The binder covered a surface of ribosome-binding factor A, from the Patescibacteria group, that ran from a helix of mixed charged and nonpolar residues, across a loop and exposed strands, to the C-terminal helix.

Target sequence: MTELRVKRFNELIKIELGKIIFDFLDVKPGVLVTVTRVITAPDLFSAAIFISVYPDSKANETFNKLNRLVYQIQQLLNKKLKVRPVPKIIFKRDINPEEAARVEELLKNINE

Starting minibinder, 72 residues in three helices: DILRGLAIIALAAMSLSKEHLREYFEYQAKFFFRFVRSSLKESGDDDPEEFEKFRKLFIKVFKKLLEEKEKQ

In silico complex, binder last:
């Protein structure tokens, strides 16, 4: 699979998982869950799904719920992505909060 | 705070193609607006004007990212 096709595939997974998580995972209103990055293994057997949870105090609870439901989430993804093979998803925490903080500062000035 | 949440969404969106960007923001709006409403209630700032400020900011970020994709 070409580098461009893998990139497009990762984008598709990112979008569809975001929708599935919003609809299927009953996330409390004060918690923001974002699929930030998808990395599909070269052999196409697995994909790392990087998740950011805000606030950080809700991260453990949210990841526990994601992992408990991963089989069901995988089945919903398989149905949506009709393209074979669909990689096995593995949820990972996004651990790069410094970049988000820098963008947060820039957003404070966006209304000028 | 609320700006941190928006920043995370914006960073996640930067790698997306133009056609996926619109779809991404449509579903992220649902998460973000719920999150904003809840956050404002907890801080005692549950004011329609404050909510609208963040709604407008969300849309402005989307439009700015869309403009960047138009140039690529």
């Amino acid at each position: 699979m070409t580098e461009l096709r893998v990139k497009r595939f990762n984008e598709l997974i990112k979008i569809e998982l975001g929708k599935i998580i919003f609809d299927f995972l009953d996330v409390k209103p004060g918690v923001l869950v974002t699929v930030t990055r998808v990395i599909t293994a070269p052999d196409l057997f697995s994909a790392a799904i990087f998740i950011s949870v805000y606030p950080d105090s809700k991260a453990n609870e949210t990841f526990n719920k994601l992992n408990r439901l991963v089989y069901q989430i995988q089945q919903l993804l398989n149905k949506k992505l009709k393209v074979r093979p669909v990689p096995k998803i593995i949820f990972k925490r996004d651990i790069n909060p410094e970049e988000a903080a820098r963008v947060e500062e820039l957003l404070k000035n966006i209304n000028e | 705070d609320i700006l941190r949440g928006l920043a995370i969404i914006a960073l996640a969106a930067m790698s997306l193609s133009k056609e996926h960007l619109r779809e991404y923001f449509e579903y992220q709006a649902k998460f973000f607006f719920r999150f904003v409403r809840s956050s404002l209630k907890e801080s005692g700032d549950d004011d329609p004007e404050e909510f609208e400020k963040f709604r407008k900011l969300f849309i402005k970020v989307f439009k700015k990212l869309l403009e960047e994709k138009e140039k690529q």

All structures and effects on binding were computed rather than measured. Each candidate was made from the best design so far, called the parent. Residues belong to the binder unless marked as the target's.

## Candidate 1

Ala12 to Met, Tyr24 to Leu and Lys60 to Arg were predicted to make the design bind worse. Leu24 and Arg60 kept the old contacts, but Met12 spread onto target Thr34 and lost the backbone hydrogen bond to target Lys14. The longer side chain may have held the backbone away.

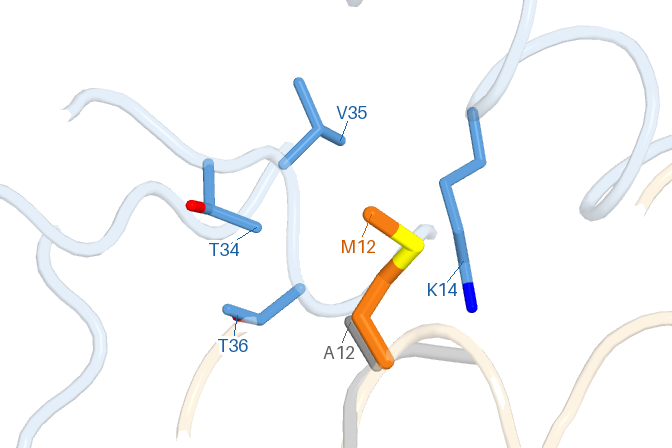
Ala12 to Met, with the old side chain gray, the new one orange, and target Lys14, Thr34, Val35 and Thr36 blue. Each close-up shows one of several predicted models, with close polar atoms joined by dashes; the description keeps to bonds found in a majority of the models.

## Candidate 2

There was reason to expect much weaker binding from Glu23 to Gln, Tyr27 to His and Gln28 to Leu. No reliable complex emerged. In the parent, Glu23 formed a salt bridge with target Lys19, which neutral glutamine could not reproduce, although any of the edits might have been responsible.

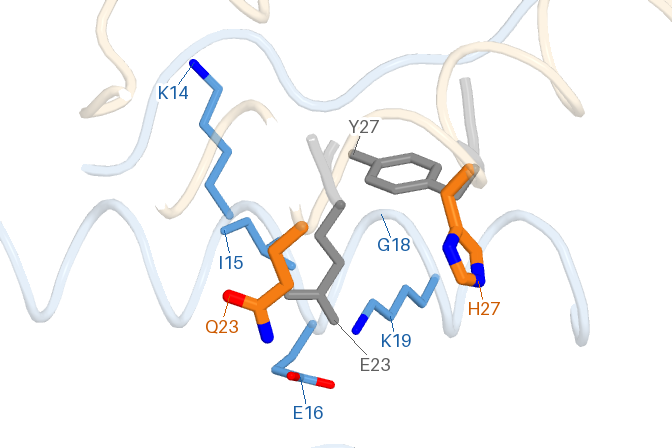
Tyr27 to His and Glu23 to Gln near target Ile15, Gly18 and Lys19.

## Candidate 3

Leu3 to Tyr, Lys30 to Ala and Phe31 to Met yielded a binder modelled as equivalent to the parent. Tyr3 added a hydrogen bond to target Asn111, Ala30 still touched target Phe22, and Met31 gave up target Ile21 and Val27. Gains and losses may have cancelled, and the parent was kept.

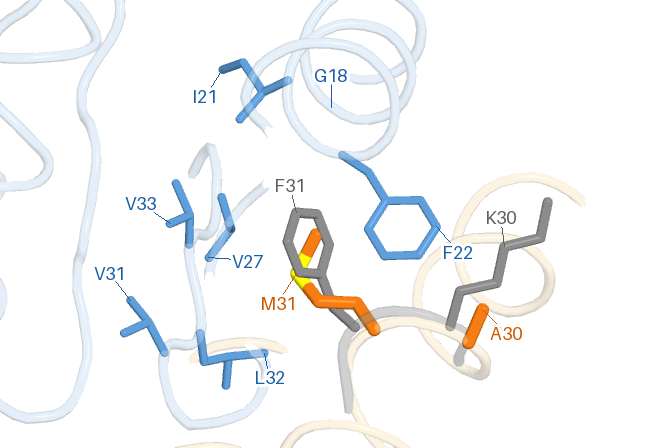
Phe31 to Met and Lys30 to Ala near target Ile21, Phe22 and Leu32.

## Candidate 4

Asp1 to Ser and Tyr24 to Phe were predicted to make the design bind better. At the N-terminus, Asp1 had sat near the likewise negative target Glu104, whereas serine hydrogen-bonded to it, plausibly replacing repulsion with attraction. Phe24 still lay against target Ile15. Both edits were carried forward.

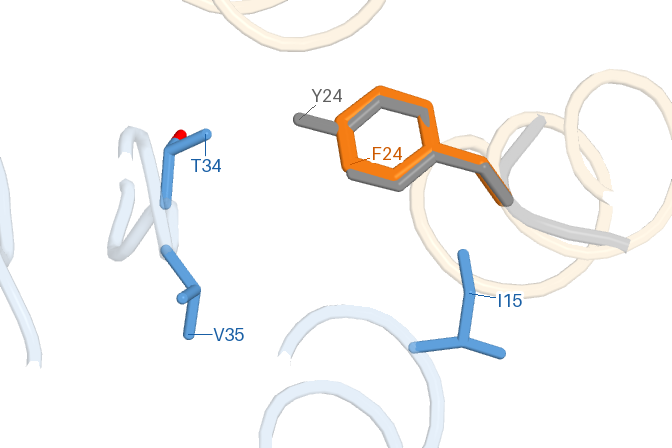
Tyr24 to Phe near target Ile15, Thr34 and Val35.

## Candidate 5

Weaker binding was expected from Ala12 to Val, Phe31 to Leu and Arg34 to Trp. Val12 lost the backbone hydrogen bond to target Lys14, as methionine had. Leu31 lost target Leu32 and Val33, and Trp34 lay along the target loop without arginine's hydrogen bond to the target Val27 backbone. Added bulk apparently did not repay these losses.

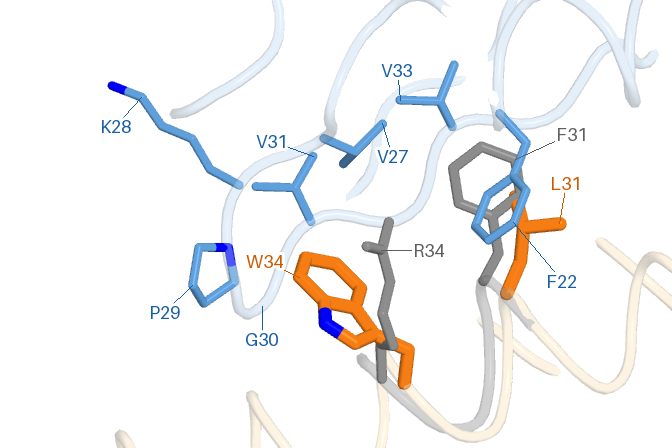
Phe31 to Leu and Arg34 to Trp near target Phe22, Val27 and Pro29.

## Candidate 6

Leu11 to Ala, Phe31 to Pro and Lys64 to Ala yielded a tighter predicted binder. Ala11 lost target Val103, Pro31 retained only target Phe22, and Ala64 left target Ile110. These shrinking contacts did not explain the gain, especially as proline usually strains a helix. All three edits entered the parent.

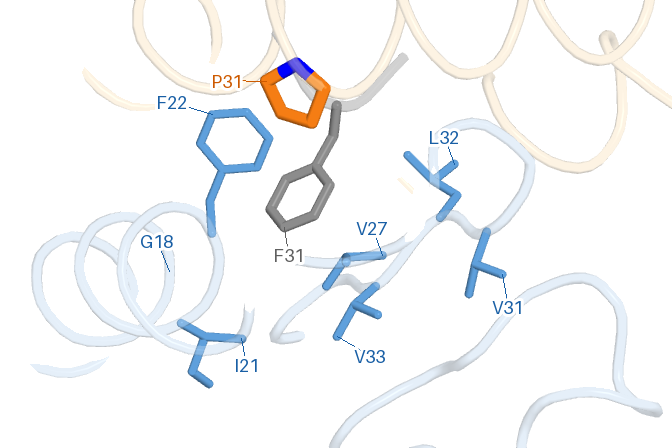
Phe31 to Pro near target Phe22, Leu32 and Val33.

## Candidate 7

With Met14 to Lys, Ser15 to Glu and Ser17 to Gly, the design was predicted to bind no differently. Lys14 gained a salt bridge to target Glu99, and Glu15 a backbone hydrogen bond to target Lys7. Gly17, lacking a hydroxyl, kept only the backbone bond to target Glu11, perhaps offsetting those gains. The edits were dropped.

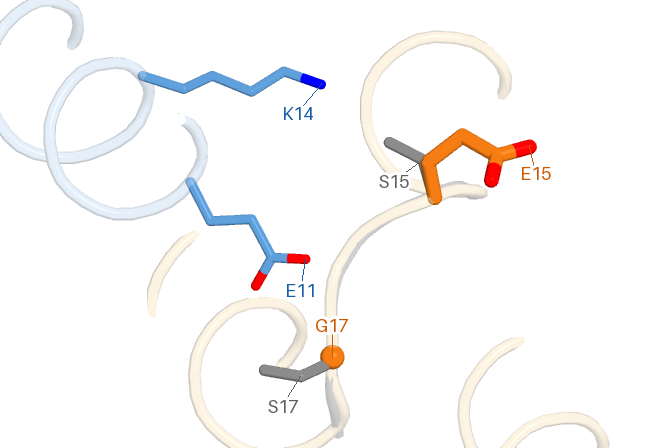
Ser15 to Glu and Ser17 to Gly near target Glu11 and Lys14.

## Candidate 8

There was reason to expect far weaker binding from Ser1 to Tyr and Gly5 to Tyr. The rings met target Tyr54 and Leu32 respectively, but Ile8 and Ile9 lost those same partners, and the backbone hydrogen bond at position 1 disappeared. The tyrosines probably crowded the first helix off the strands.

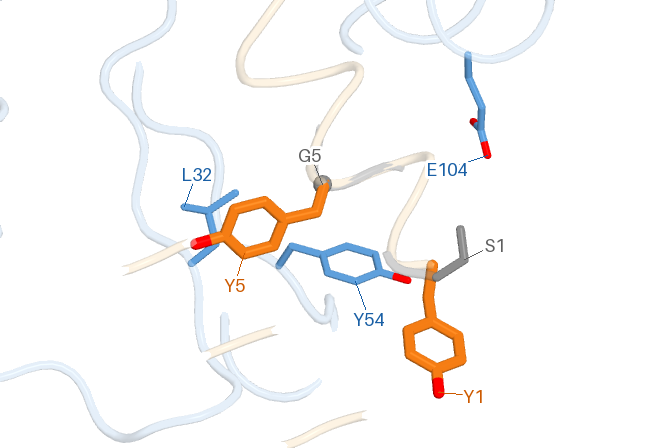
Ser1 to Tyr and Gly5 to Tyr near target Leu32, Tyr54 and Glu104.

## Candidate 9

Tyr27 to Val, Ser38 to Ala and Ile59 to Glu yielded a binder computed to be tighter. Val27 left target Ile15 but stayed on target Gly18 and Lys19, where a compact side chain may have fitted more easily. Ala38 kept target Pro29 while losing a hydrogen bond to target Gly30, and position 59 lay outside the interface. No contact clearly explained the gain. All three edits were retained.

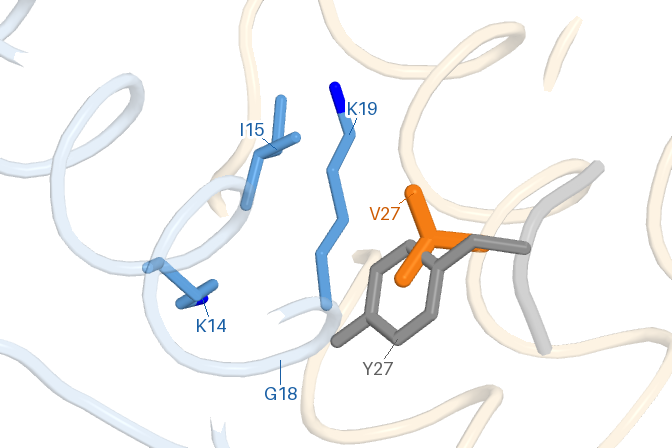
Tyr27 to Val near target Ile15, Gly18 and Lys19.

## Candidate 10

Glu19 to Ser, Phe32 to Met and Phe35 to Leu were predicted to make the design bind far worse. The binder could not be placed with confidence. Possible causes were removal of the charge that paired Glu19 with target Arg8, and of the Phe35 ring that covered target Gly30, Leu32 and Tyr54.

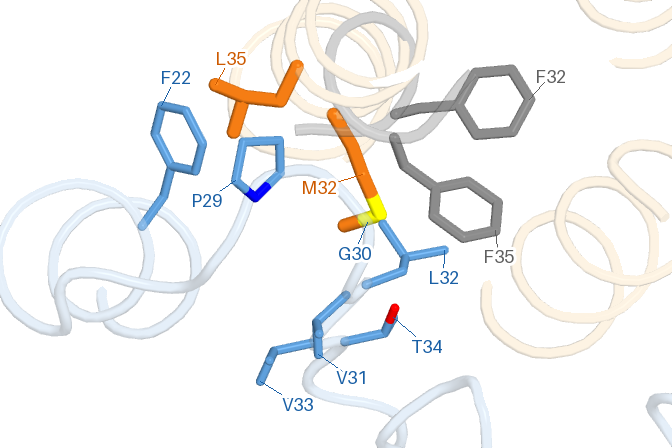
Phe35 to Leu and Phe32 to Met, laid onto the parent's pose, near target Gly30 and Leu32.

## Candidate 11

Neither stronger nor weaker binding was expected from His20 to Asn, Glu23 to Asp and Leu57 to Ala. Asn20 preserved the hydrogen bond to target Glu11. The shorter Asp23 lost both attraction to target Lys19 and repulsion from target Glu16, perhaps an even trade, and Ala57 left target Asn111. The parent stayed.

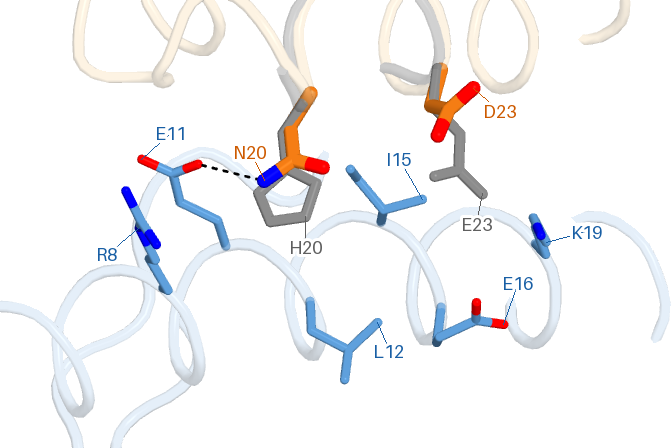
His20 to Asn and Glu23 to Asp near target Glu11, Glu16 and Lys19.

## Candidate 12

Leu16 to Lys, Lys30 to Tyr and Arg34 to Phe yielded a much looser predicted binder. Its placement was uncertain, leaving only the old contacts as evidence. Phenylalanine could not donate Arg34's hydrogen bond to target Val27, and two new rings may have crowded target Phe22.

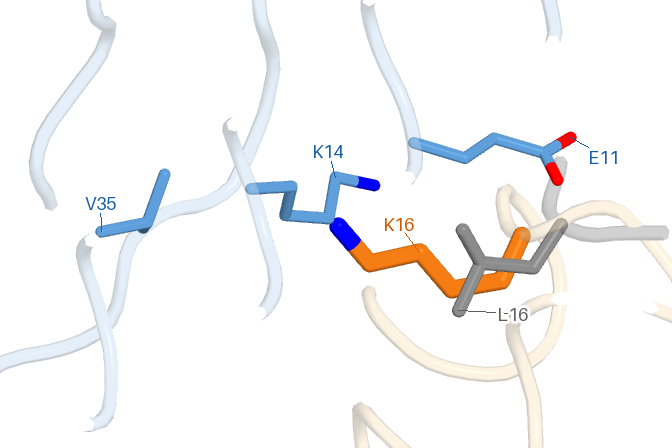
Leu16 to Lys, laid onto the parent's pose, near target Glu11 and Lys14.

## Candidate 13

Phe24 to Asp, Lys53 to Leu and Val61 to Phe made the modelled design bind far worse. No dependable arrangement was found. Positions 53 and 61 had only grazed the target, whereas Phe24 had covered target Lys14 and Ile15, so burying a carboxylate against that isoleucine was a plausible cost.

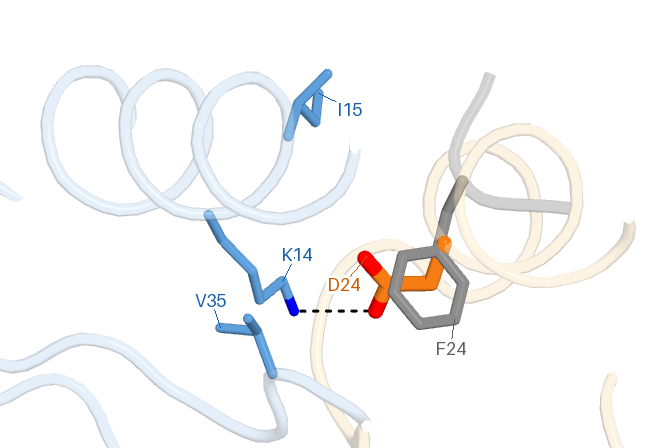
Phe24 to Asp near target Lys14, Ile15 and Val35.

## Candidate 14

Much weaker binding was expected from Lys30 to Met, Phe32 to Thr and Leu57 to Gln. Each stayed beside its target partner (Phe22, Leu32 and Asn111 respectively), although Ser1 lost its hydrogen bond to target Glu104. The contacts did not account for so large a decline.

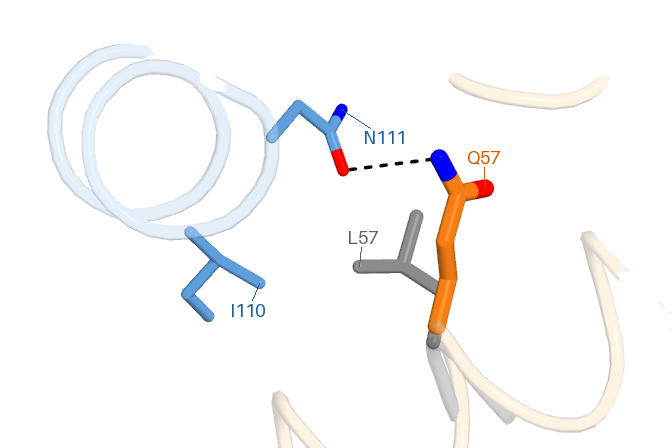
Leu57 to Gln near target Ile110 and Asn111.

## Candidate 15

Ala11 to Lys and Pro31 to Leu yielded a looser predicted binder. Lys11 touched target Glu99 without forming a salt bridge, and Leu31, like proline, reached only target Phe22. Nearby Arg34 lost its hydrogen bond to target Val27, which may have contributed.

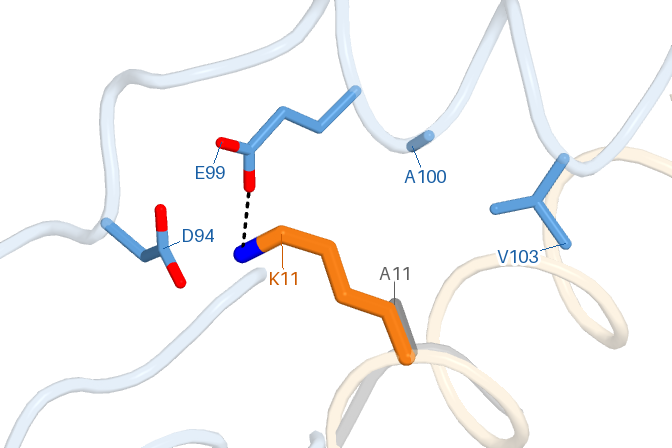
Ala11 to Lys near target Glu99, Ala100 and Val103.

## Candidate 16

Leu6 to Glu, Ala10 to Asn and Ser17 to Ala were predicted to make the design bind much worse. The complex could not be modelled reliably. Because Ser17's hydroxyl had been removed without net harm in candidate 7, suspicion fell on the polar replacements facing nonpolar target Leu107 and Val103.

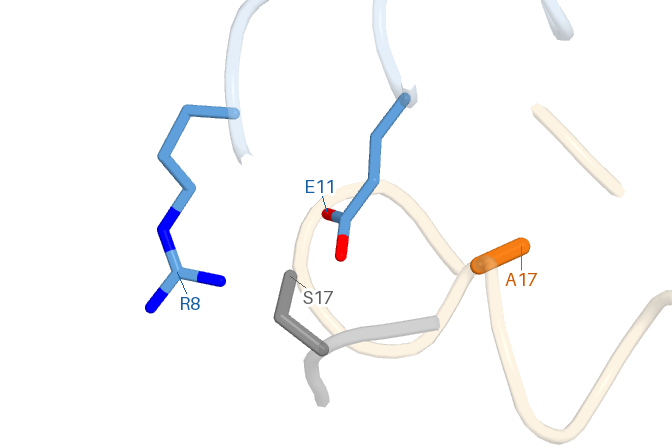
Ser17 to Ala, laid onto the parent's pose, near target Arg8 and Glu11.

## Candidate 17

There was reason to expect far weaker binding from Ala7 to Pro, Pro31 to Arg and Arg34 to Gly. Arg31 gained a hydrogen bond to the target Val33 backbone, but Gly34 lost the one to target Val27. Pro7 left target Val103 and Leu6 left target Leu107, suggesting a distorted first helix.

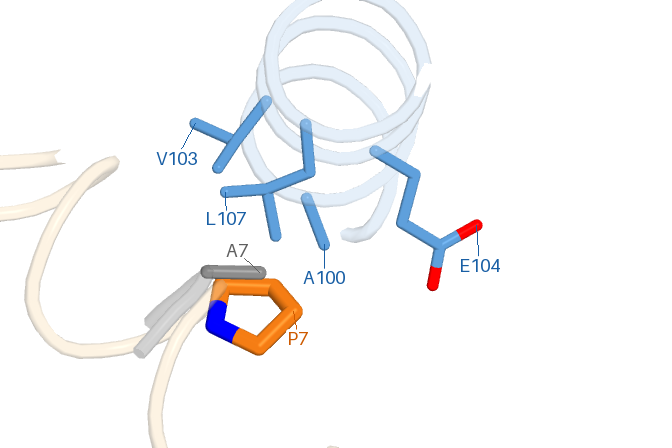
Ala7 to Pro near target Val103, Glu104 and Leu107.

## Candidate 18

Ser1 to Val, Arg4 to His and Leu57 to Val yielded a binder computed to be much looser. Val1 lost the hydrogen bonds to target Tyr54 and Glu104, His4 replaced a salt bridge to that glutamate with a hydrogen bond, and Val57 scarcely reached target Asn111. The N-terminal losses probably mattered most, since alanine had been tolerated at position 57.

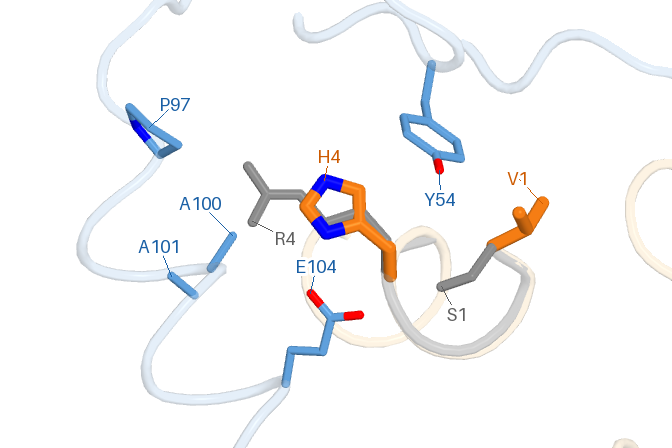
Arg4 to His and Ser1 to Val near target Tyr54 and Glu104.

## What the target favored

Candidate 9 was the best design, predicted to bind far better than the start. It carried Ser1, Ala11, Phe24, Val27, Pro31, Ala38, Glu59 and Ala64.

Final sequence: SILRGLAIIAAAAMSLSKEHLREFFEVQAKPFFRFVRASLKESGDDDPEEFEKFRKLFEKVFKALLEEKEKQ

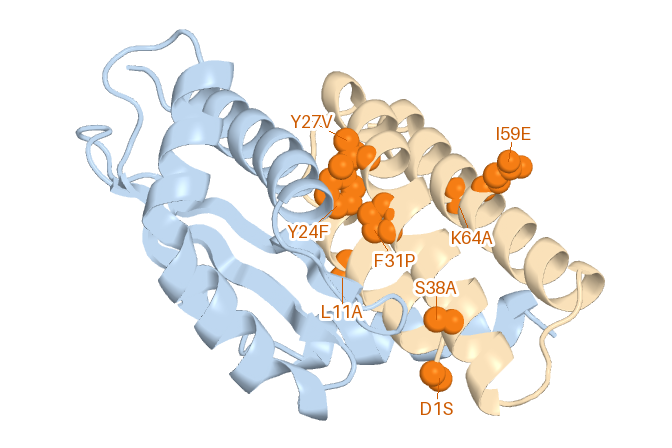
The final complex, with the target pale blue, the binder pale orange and the changed side chains as orange spheres.

Because edits came in groups, preferences at single positions remained inferences. Near target Tyr54 and Glu104, the predictions favored a small polar residue at position 1 and arginine at 4. Along the first helix they favored nonpolar Leu6 and Ala7 against the target's C-terminal helix, with small residues at 5, 11 and 12.

In the second helix, the predictions favored Glu19 opposite target Arg8, a hydrogen-bond donor at 20 for target Glu11, and phenylalanine at 24 over target Ile15. Compact residues suited 27 and 31, while Arg34 held the target loop and Phe35 covered the neighboring strands. The changes to avoid, each part of a candidate with weaker predicted binding, were bulk at 1, 5 or 12, negative charge at 6 or 24, proline at 7, and replacement of Arg34.